The binder covers a mostly helical face of thioredoxin domain-containing protein 17 from Parachela, where nonpolar side chains lie among acidic and basic ones, with strand residues along one edge.

Target sequence: MTLDGTSESPSHQVHSHHSAMASPTHLHKASSVFEFRAWGQECHSRIPKFFGYFYGNEDPTTGRSWCPDCVIAEPIIKEALKHAPDGTQMIRTAVGNRDEWKNPENEWRRELKLKCIPTLIKFVEGREVDRLEELDCASPDRVSEFLQDC

Starting binder sequence: PPPSPARLPEFYFQAGRLEYLYRKLFVAGRAKTKKDRERARRILAAQARIAVRRLLGLDDDDWFSSQ

In silico complex, binder last:
Amino acid sequence: MTLDGTSESPSHQVHSHHSAMASPTHLHKASSVFEFRAWGQECHSRIPKFFGYFYGNEDPTTGRSWCPDCVIAEPIIKEALKHAPDGTQMIRTAVGNRDEWKNPENEWRRELKLKCIPTLIKFVEGREVDRLEELDCASPDRVSEFLQDC
Amino acid sequence: PPPSPARLPEFYFQAGRLEYLYRKLFVAGRAKTKKDRERARRILAAQARIAVRRLLGLDDDDWFSSQ
Repeated sequence: MTLDGTSESPSHQVHSHHSAMASPTHLHKASSVFEFRAWGQECHSRIPKFFGYFYGNEDPTTGRSWCPDCVIAEPIIKEALKHAPDGTQMIRTAVGNRDEWKNPENEWRRELKLKCIPTLIKFVEGREVDRLEELDCASPDRVSEFLQDC
Repeated sequence: PPPSPARLPEFYFQAGRLEYLYRKLFVAGRAKTKKDRERARRILAAQARIAVRRLLGLDDDDWFSSQ
């Protein structure tokens, strides 16, 4: 099943009265470092804590990442978000197709020292404080604990 | 080159996904300790539940639909 219901526009982030009150999680989508940093600034201004989830691009027809580890992790991340504390902020971040990710000059490898995907990163007070990588992102216990931790 | 996942019956996609994960956790990952094997089994169980939901058409995957 595809995730095509996700919106990336900052305008939806203004949160209509109904969306903001009904949504326990503020979910954003980025596909560039510029977009990620813009959403990060907005998340930080609301509450100085947010998560970045980094994965390989999804096929628009199937909704599936080219990265098998990301196919495995994404439902676990999604389910854990349903139980995360109210007001949790996450930026879902597509890091590129397979060729773009294999390129050592990929901007995510340079900008966030991203070594692998999937990766989940916690930011507090504008700084990265922890990350989960690869199959840790497929562990329900590890992901739930990570998202609930302060 | 193998066919894209979108061209496979959903059953074969889920079976392939679970087989890939099993090999990664128990063969290549070398789950050697009791703790590692328990963690690996929990990961597989969670993924098997996902596979069952997808095969039964019970999958609610919209990131925003939880409202």

The starting design is a 67-residue minibinder that meets this surface with two long helices and a short third one. All structures here are modeled, and every effect on binding is a prediction drawn from them, not a measurement. Each variant is compared with the parent sequence, the best design up to that point, and substitutions always refer to the binder.

Our calculations indicate that Y20→D/Q47→M strongly disfavors complex formation. In the parent, binder Y20 rests against target P68, D69 and I72 and hydrogen-bonds to D69, while binder Q47 bonds to the backbone of target I72. The variant has no reliable pose, so its contacts are unknown. Aspartate would plausibly repel target D69, and methionine cannot reproduce the amide's bond. Neither is kept.

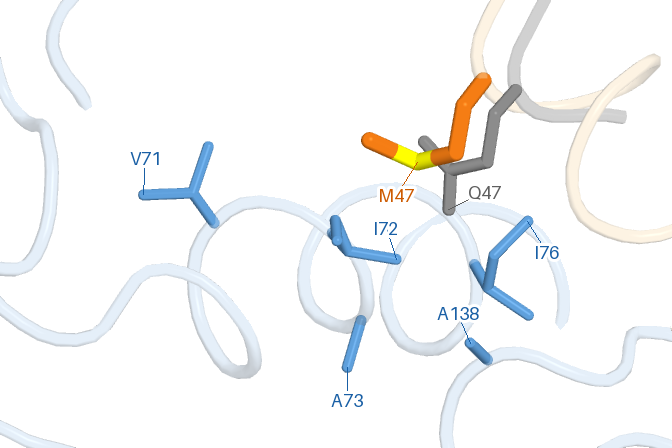
Q47→M laid onto the parent's pose near target V71, I72 and I76, with the old side chain gray, the new one orange and target residues blue. These views use one predicted model apiece and draw its polar contacts as dashes; a bond that most other predictions lack is treated as absent in the text.

F13→M/L21→F/L25→E/R39→L is classed as sharply affinity-reducing in the prediction and is dropped. Originally, binder F13, L21 and L25 touch target R64, I72 and L135, respectively, and binder R39 pairs with target D136. Again the complex cannot be modeled with confidence. Putting a charge beside target L135 and removing an ion pair are both possible costs.

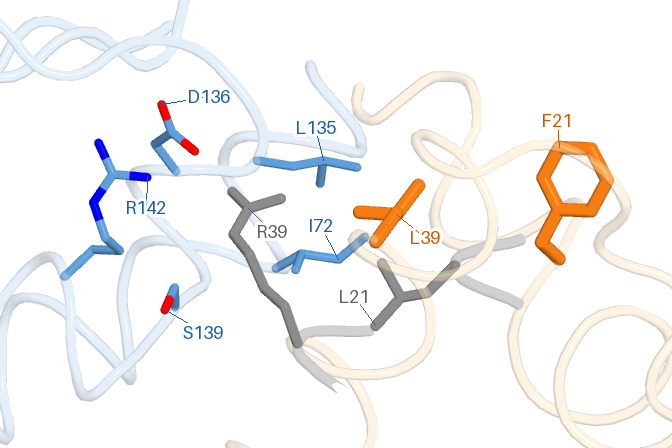
R39→L and L21→F laid onto the parent's pose, with target I72, L135, D136 and R142.

With the parent sequence as the baseline, F13→Y/Y20→D/I43→V/D61→E greatly lowers predicted affinity, and no dependable pose emerges. Besides changing the binder's rings at 13 and 20, it shortens I43, which lies on target A138 and S139, and lengthens D61, whose backbone bonds to target K78. Y20→D has now appeared in two such variants, making it a suspect, though never alone. The parent stands.

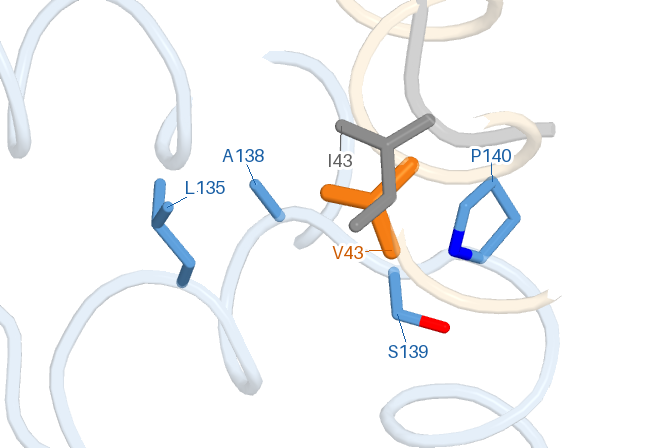
I43→V laid onto the parent's pose, with target L135, A138, S139 and P140.

Calculations find A6→L/I43→E/D59→N/F64→Y roughly neutral toward complex formation. Binder positions 6 and 59 make no lasting contact before or after. Binder E43 hydrogen-bonds to target S139 but leaves A138, and binder Y64 reaches target K82 where phenylalanine had no steady partner. Elsewhere, contacts with target D136 and P140 lapse. Gains and losses may cancel, and the parent is retained.

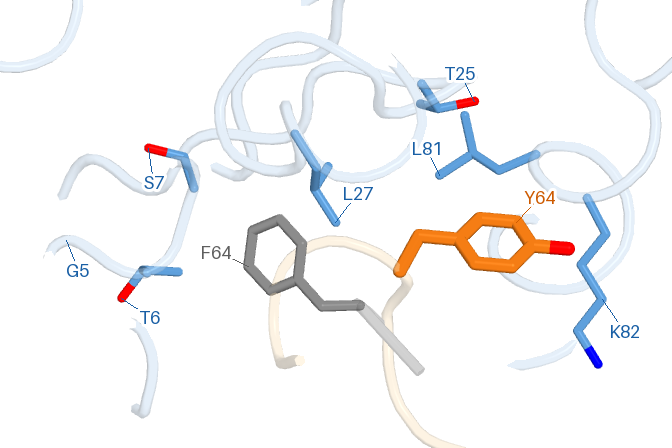
F64→Y with target T25, L27, L81 and K82.

R17→M/K24→R is predicted to be strongly affinity-enhancing. Both sit on the binder's first helix. Where R17 touched only target V71, M17 spreads across P68, V71 and I72, a nonpolar patch that should suit a flexible, uncharged side chain. Binder R24 keeps lysine's salt bridge to target D69 and its contact with L135, and adds a bridge to E134. The pose shifts, bringing binder L21 against target L135 and separating binder R39 from target D136. The credit cannot be divided, and both substitutions enter the parent sequence.

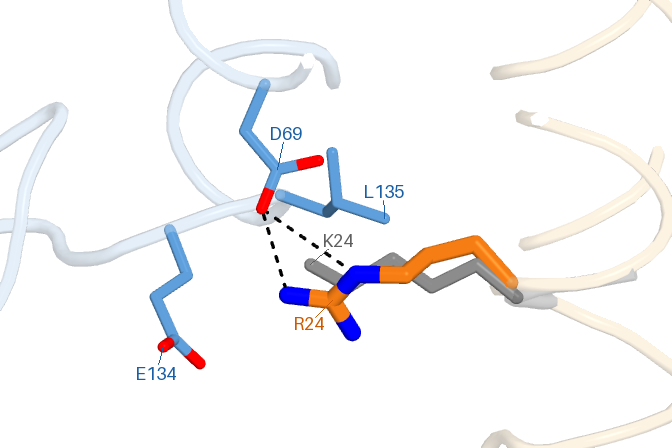
K24→R with target D69, E134 and L135.

Relative to this new parent, A28→G/F64→W raises predicted affinity. Binder position 28 has no steady contact in either form. In the third helix, binder F64 touched only target L27, whereas W64 also lies against E74, I77, K78, M90 and R92. It hydrogen-bonds to target E74 and, through its backbone, to R92. The larger indole ring, with its NH donor, is the likelier source of the gain, although glycine could influence the accompanying change of pose. Binder R24 loses its bridge to target E134. Both substitutions are carried forward.

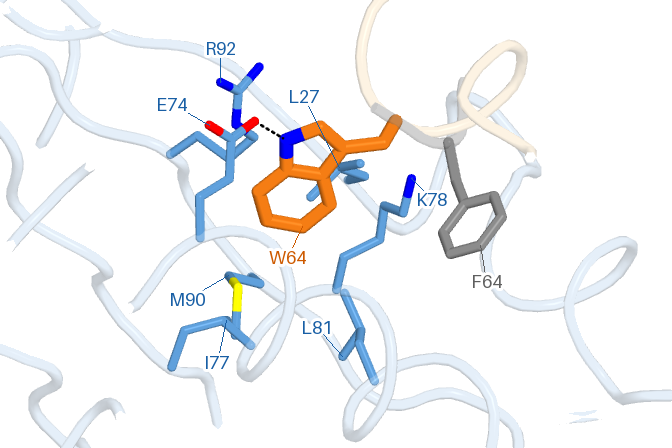
F64→W with target L27, E74, I77, K78, M90 and R92.

In our calculations, E10→K/Y20→F heavily disfavors the complex. Binder K10 gives up the salt bridge that E10 made with target R64. Binder F20 still touches target P68 and I72, but without a hydroxyl it loses the hydrogen bond to D69. Neighboring first-helix contacts with target P68, V71 and L135 also disappear, suggesting that these polar links help seat the helix. The variant is set aside.

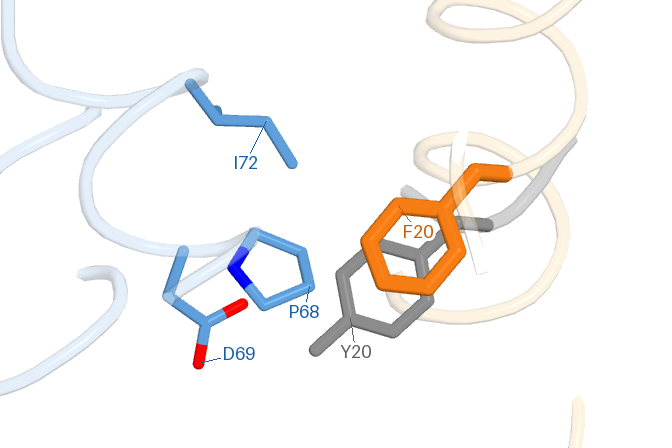
Y20→F with target P68, D69 and I72.

For R24→F/R42→K/I43→L/R53→L, the computed classification is strongly affinity-reducing. Binder F24 stays on target L135 but cannot pair with D69. Binder K42, though still positive, does not hold arginine's bridge to target D141, and binder L43 keeps target A138 but not S139. Position 53 remains out of contact. Binder L21 and L25 also leave target L135. The lost salt bridges offer a reasonable explanation, and the parent is unchanged.

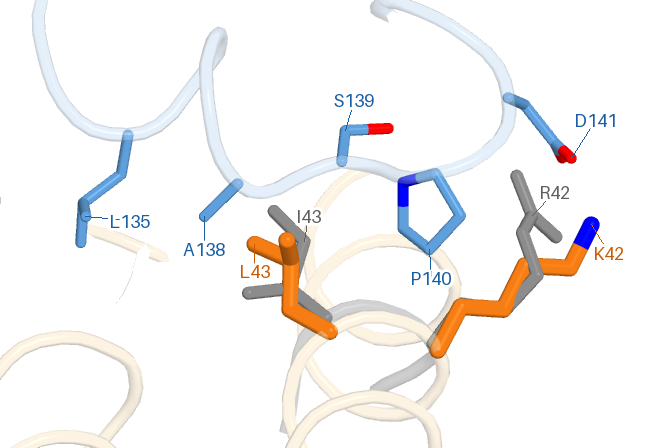
I43→L and R42→K with target L135, A138, S139 and D141.

Against the parent, I43→M/W64→F keeps predicted affinity near baseline. Binder M43 adds target L135 to its contacts with A138 and S139. Binder F64 retreats to target T25 and L27, giving up tryptophan's hydrogen bonds and most of its packing. In the shifted pose, however, binder W63 reaches target Y53 and E74, and binder R30 pairs with target D136. These gains may offset the smaller ring. The variant is not adopted.

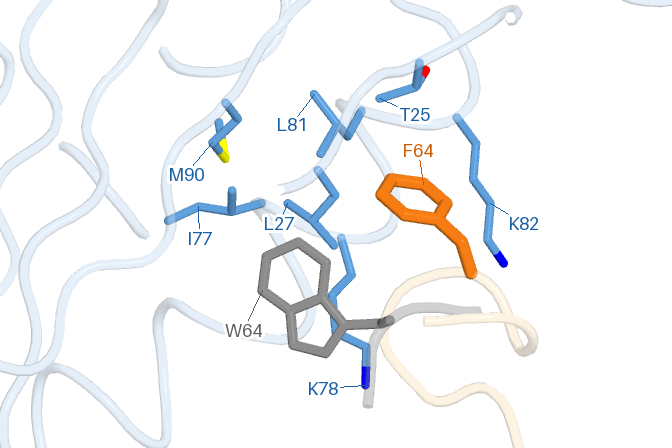
W64→F with target T25, L27, I77, K78 and M90.

The calculations put R49→K/R53→Q at about neutral for complex formation. Neither of these second-helix positions holds a steady contact with the target before or after substitution, which fits the lack of effect. The parent keeps both arginines.

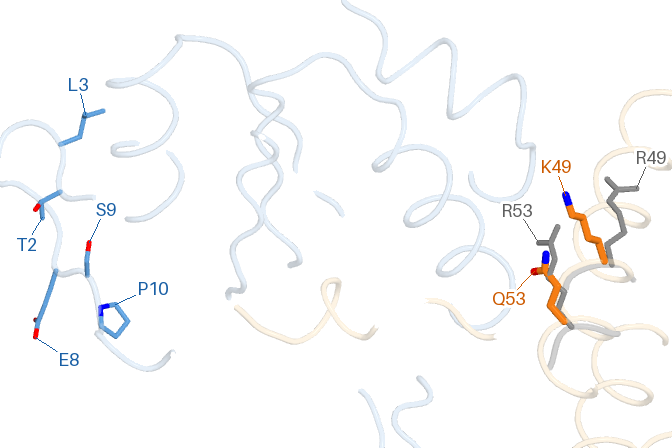
R53→Q and R49→K with target T2, L3, E8, S9 and P10.

E10→V/I50→F comes out as affinity-reducing in the prediction. Valine removes the salt bridge from binder position 10 to target R64. Binder I50 touched both P75 and I76 of the target, but F50 touches only P75, so added bulk brings no added packing. Either change could be responsible, and neither is kept.

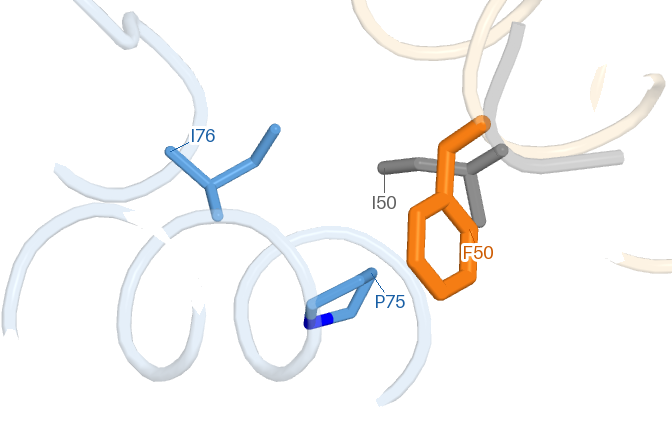
I50→F with target P75 and I76.

Taking the parent as the baseline, F13→R/R42→Y lowers expected affinity. Binder R13 loses phenylalanine's contact with target V71 and puts a positive charge next to target R64, which also loses its bridge to binder E10. Binder Y42 lies on target P140 and D141, replacing the salt bridge to D141 with a hydrogen bond. Repulsion and weaker charge pairing could both contribute. The parent stays.

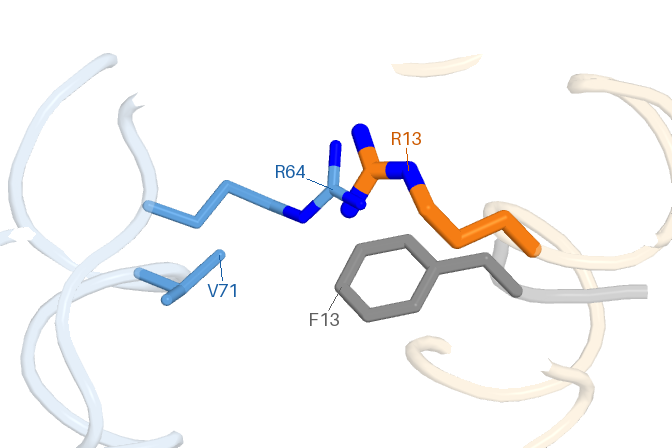
F13→R with target R64 and V71.

Our calculations suggest that Q47→A/I50→T makes little difference to complex formation. Binder A47 only grazes target I72 and I76, without glutamine's bond to the I72 backbone, and binder T50 retains target P75 alone. Meanwhile binder A46 meets target I76, and binder R24 regains target E134. The Q47 hydrogen bond thus appears dispensable, at least in this combination. The substitutions are not taken forward.

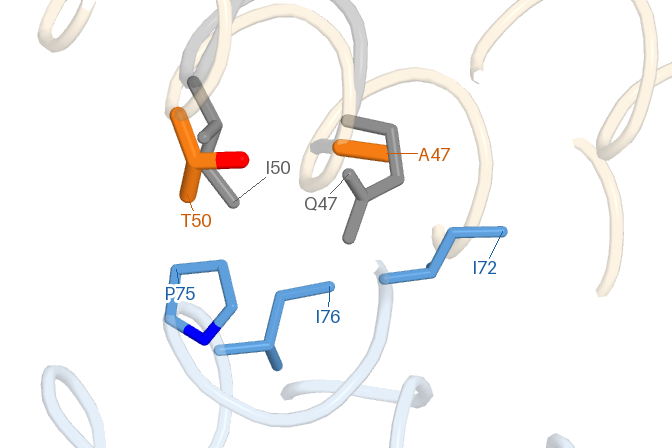
Q47→A and I50→T with target I72, P75 and I76.

P9→A/F13→V/Q14→R/I43→M is classed as affinity-enhancing by the prediction. Binder position 9 stays off the target, and binder V13 keeps target R64 while releasing V71. Binder Q14 only brushed target R64, but the longer R14 donates a hydrogen bond to the backbone of target V71. Binder M43 again extends to target L135, which binder L25 leaves. Binder R54 gains a salt bridge to target E74, while the one between binder E10 and target R64 is lost, so that pair is evidently not essential. R14 and M43 are plausible contributors, though neither is tested alone. All four join the parent sequence.

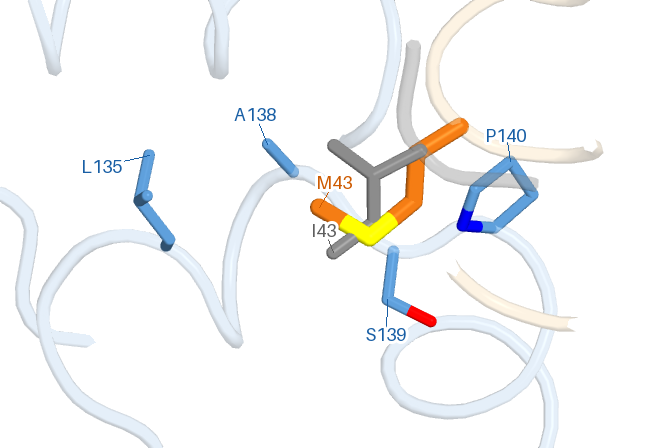
I43→M with target L135, A138, S139 and P140.

Compared with the updated parent, E10→D/Y20→R/I50→Q/W64→F reduces predicted affinity. Binder D10 restores a bridge to target R64, but binder R20 makes none of tyrosine's contacts with target P68, D69 and I72. Binder Q50 loses target I76, and binder F64 holds only target L27. As the pose shifts, binder W63 takes over target E74 and I77, while binder R14 and R54 lose their polar links. Since W64→F was tolerated in another combination, the loss of Y20 may matter more. The variant is discarded.

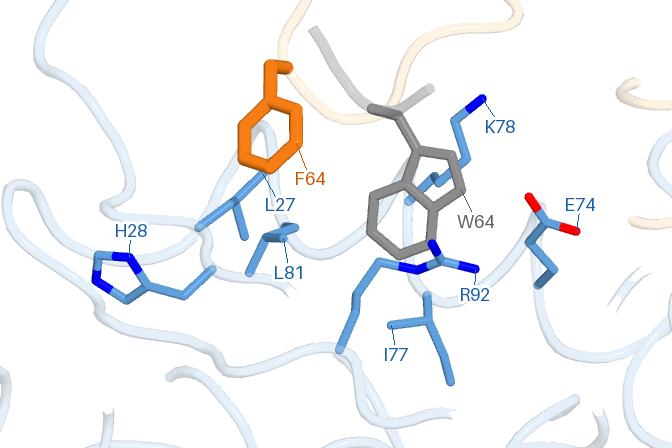
W64→F with target L27, E74, I77, K78, L81 and R92.

By our calculations, R39→K/D60→S disfavors complex formation. Binder R39 lay against target R142 despite their like charges, and K39 has no steady contact. Binder S60 loses the backbone hydrogen bond that D60 made to target K78. The binder repositions, with its D61 trading a salt bridge to K78 for a backbone bond and its W64 no longer bonding to target E74. The acidic loop may help position the third helix, though the change at 39 could also matter. The parent is retained.

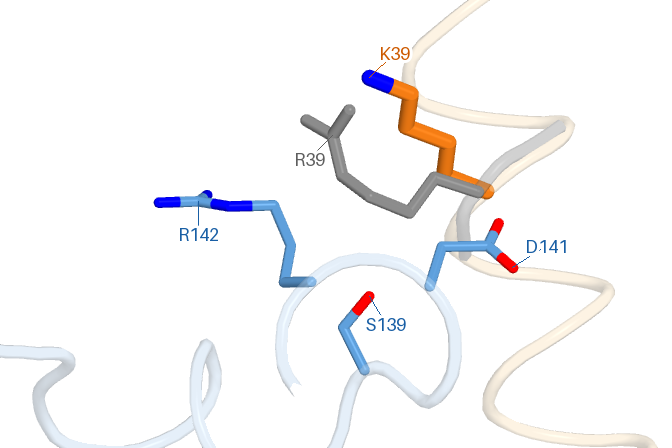
R39→K with target S139, D141 and R142.

The predicted classification of R14→F/R42→H is affinity-reducing. Binder F14 cannot donate a hydrogen bond to the target V71 backbone and finds no steady contact instead. Binder H42, shorter than arginine and mostly uncharged, scarcely reaches target D141. Binder R54 also parts from target E74, and new contacts from binder D61 and W64 apparently do not compensate. Neither substitution is kept.

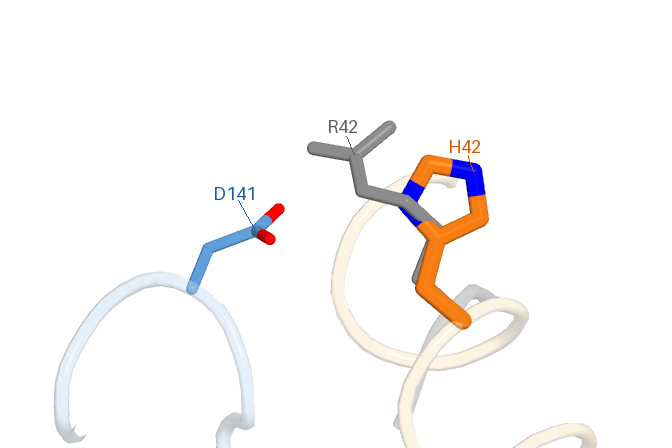
R42→H with target D141.

The best design overall carries P9→A/F13→V/Q14→R/R17→M/K24→R/A28→G/I43→M/F64→W. It is predicted to bind far better than the starting design, and its interface is modeled with confidence.

Final binder sequence: PPPSPARLAEFYVRAGMLEYLYRRLFVGGRAKTKKDRERARRMLAAQARIAVRRLLGLDDDDWWSSQ

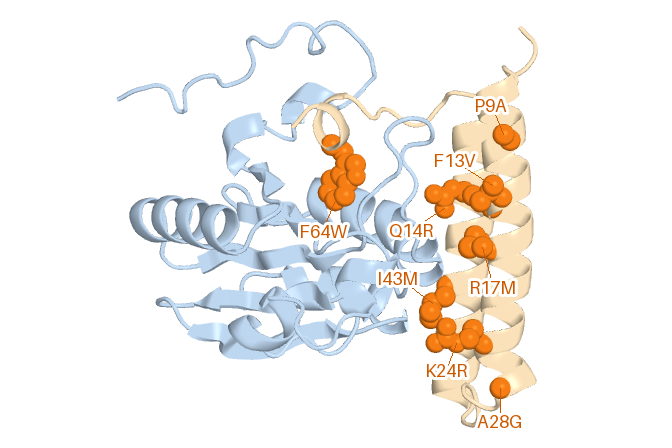
The final complex, with the target pale blue, the binder pale orange and side chains that differ from the start shown as orange spheres.

For this target, the predictions favor nonpolar packing bordered by well-placed polar groups, with the caveat that every substitution was assessed alongside others. On the first helix, they favor M17 and L21 over the target's P68, V71, I72 and L135, with Y20 and R24 both engaging target D69. Every variant that replaces Y20 fares worse, even with phenylalanine, suggesting a need for both ring and hydroxyl. Position 14 appears to suit a long donor that reaches the target V71 backbone.

On the second helix, the models favor R42 opposite target D141, as variants with lysine, tyrosine or histidine there all lose ground. Methionine at 43 spans target L135, A138 and S139, and binder R54 pairs with target E74. Positions 47 and 50 tolerate smaller side chains together, and 49 and 53 accept polar replacements. Farther along, the favored arrangement places the binder's acidic D59, D60 and D61 beside target K78, followed by W63 and W64 over target L27, K78 and L81. W64 also bonds to target E74, although a variant with phenylalanine there can hold its ground.

The predictions argue against an acid facing target D69, a charge at binder 25 beside target L135, and positive residues at binder 10 or 13 near target R64. They also discourage exchanging the arginines at 14, 24 and 42 for aromatic rings, which give up the polar links those positions make.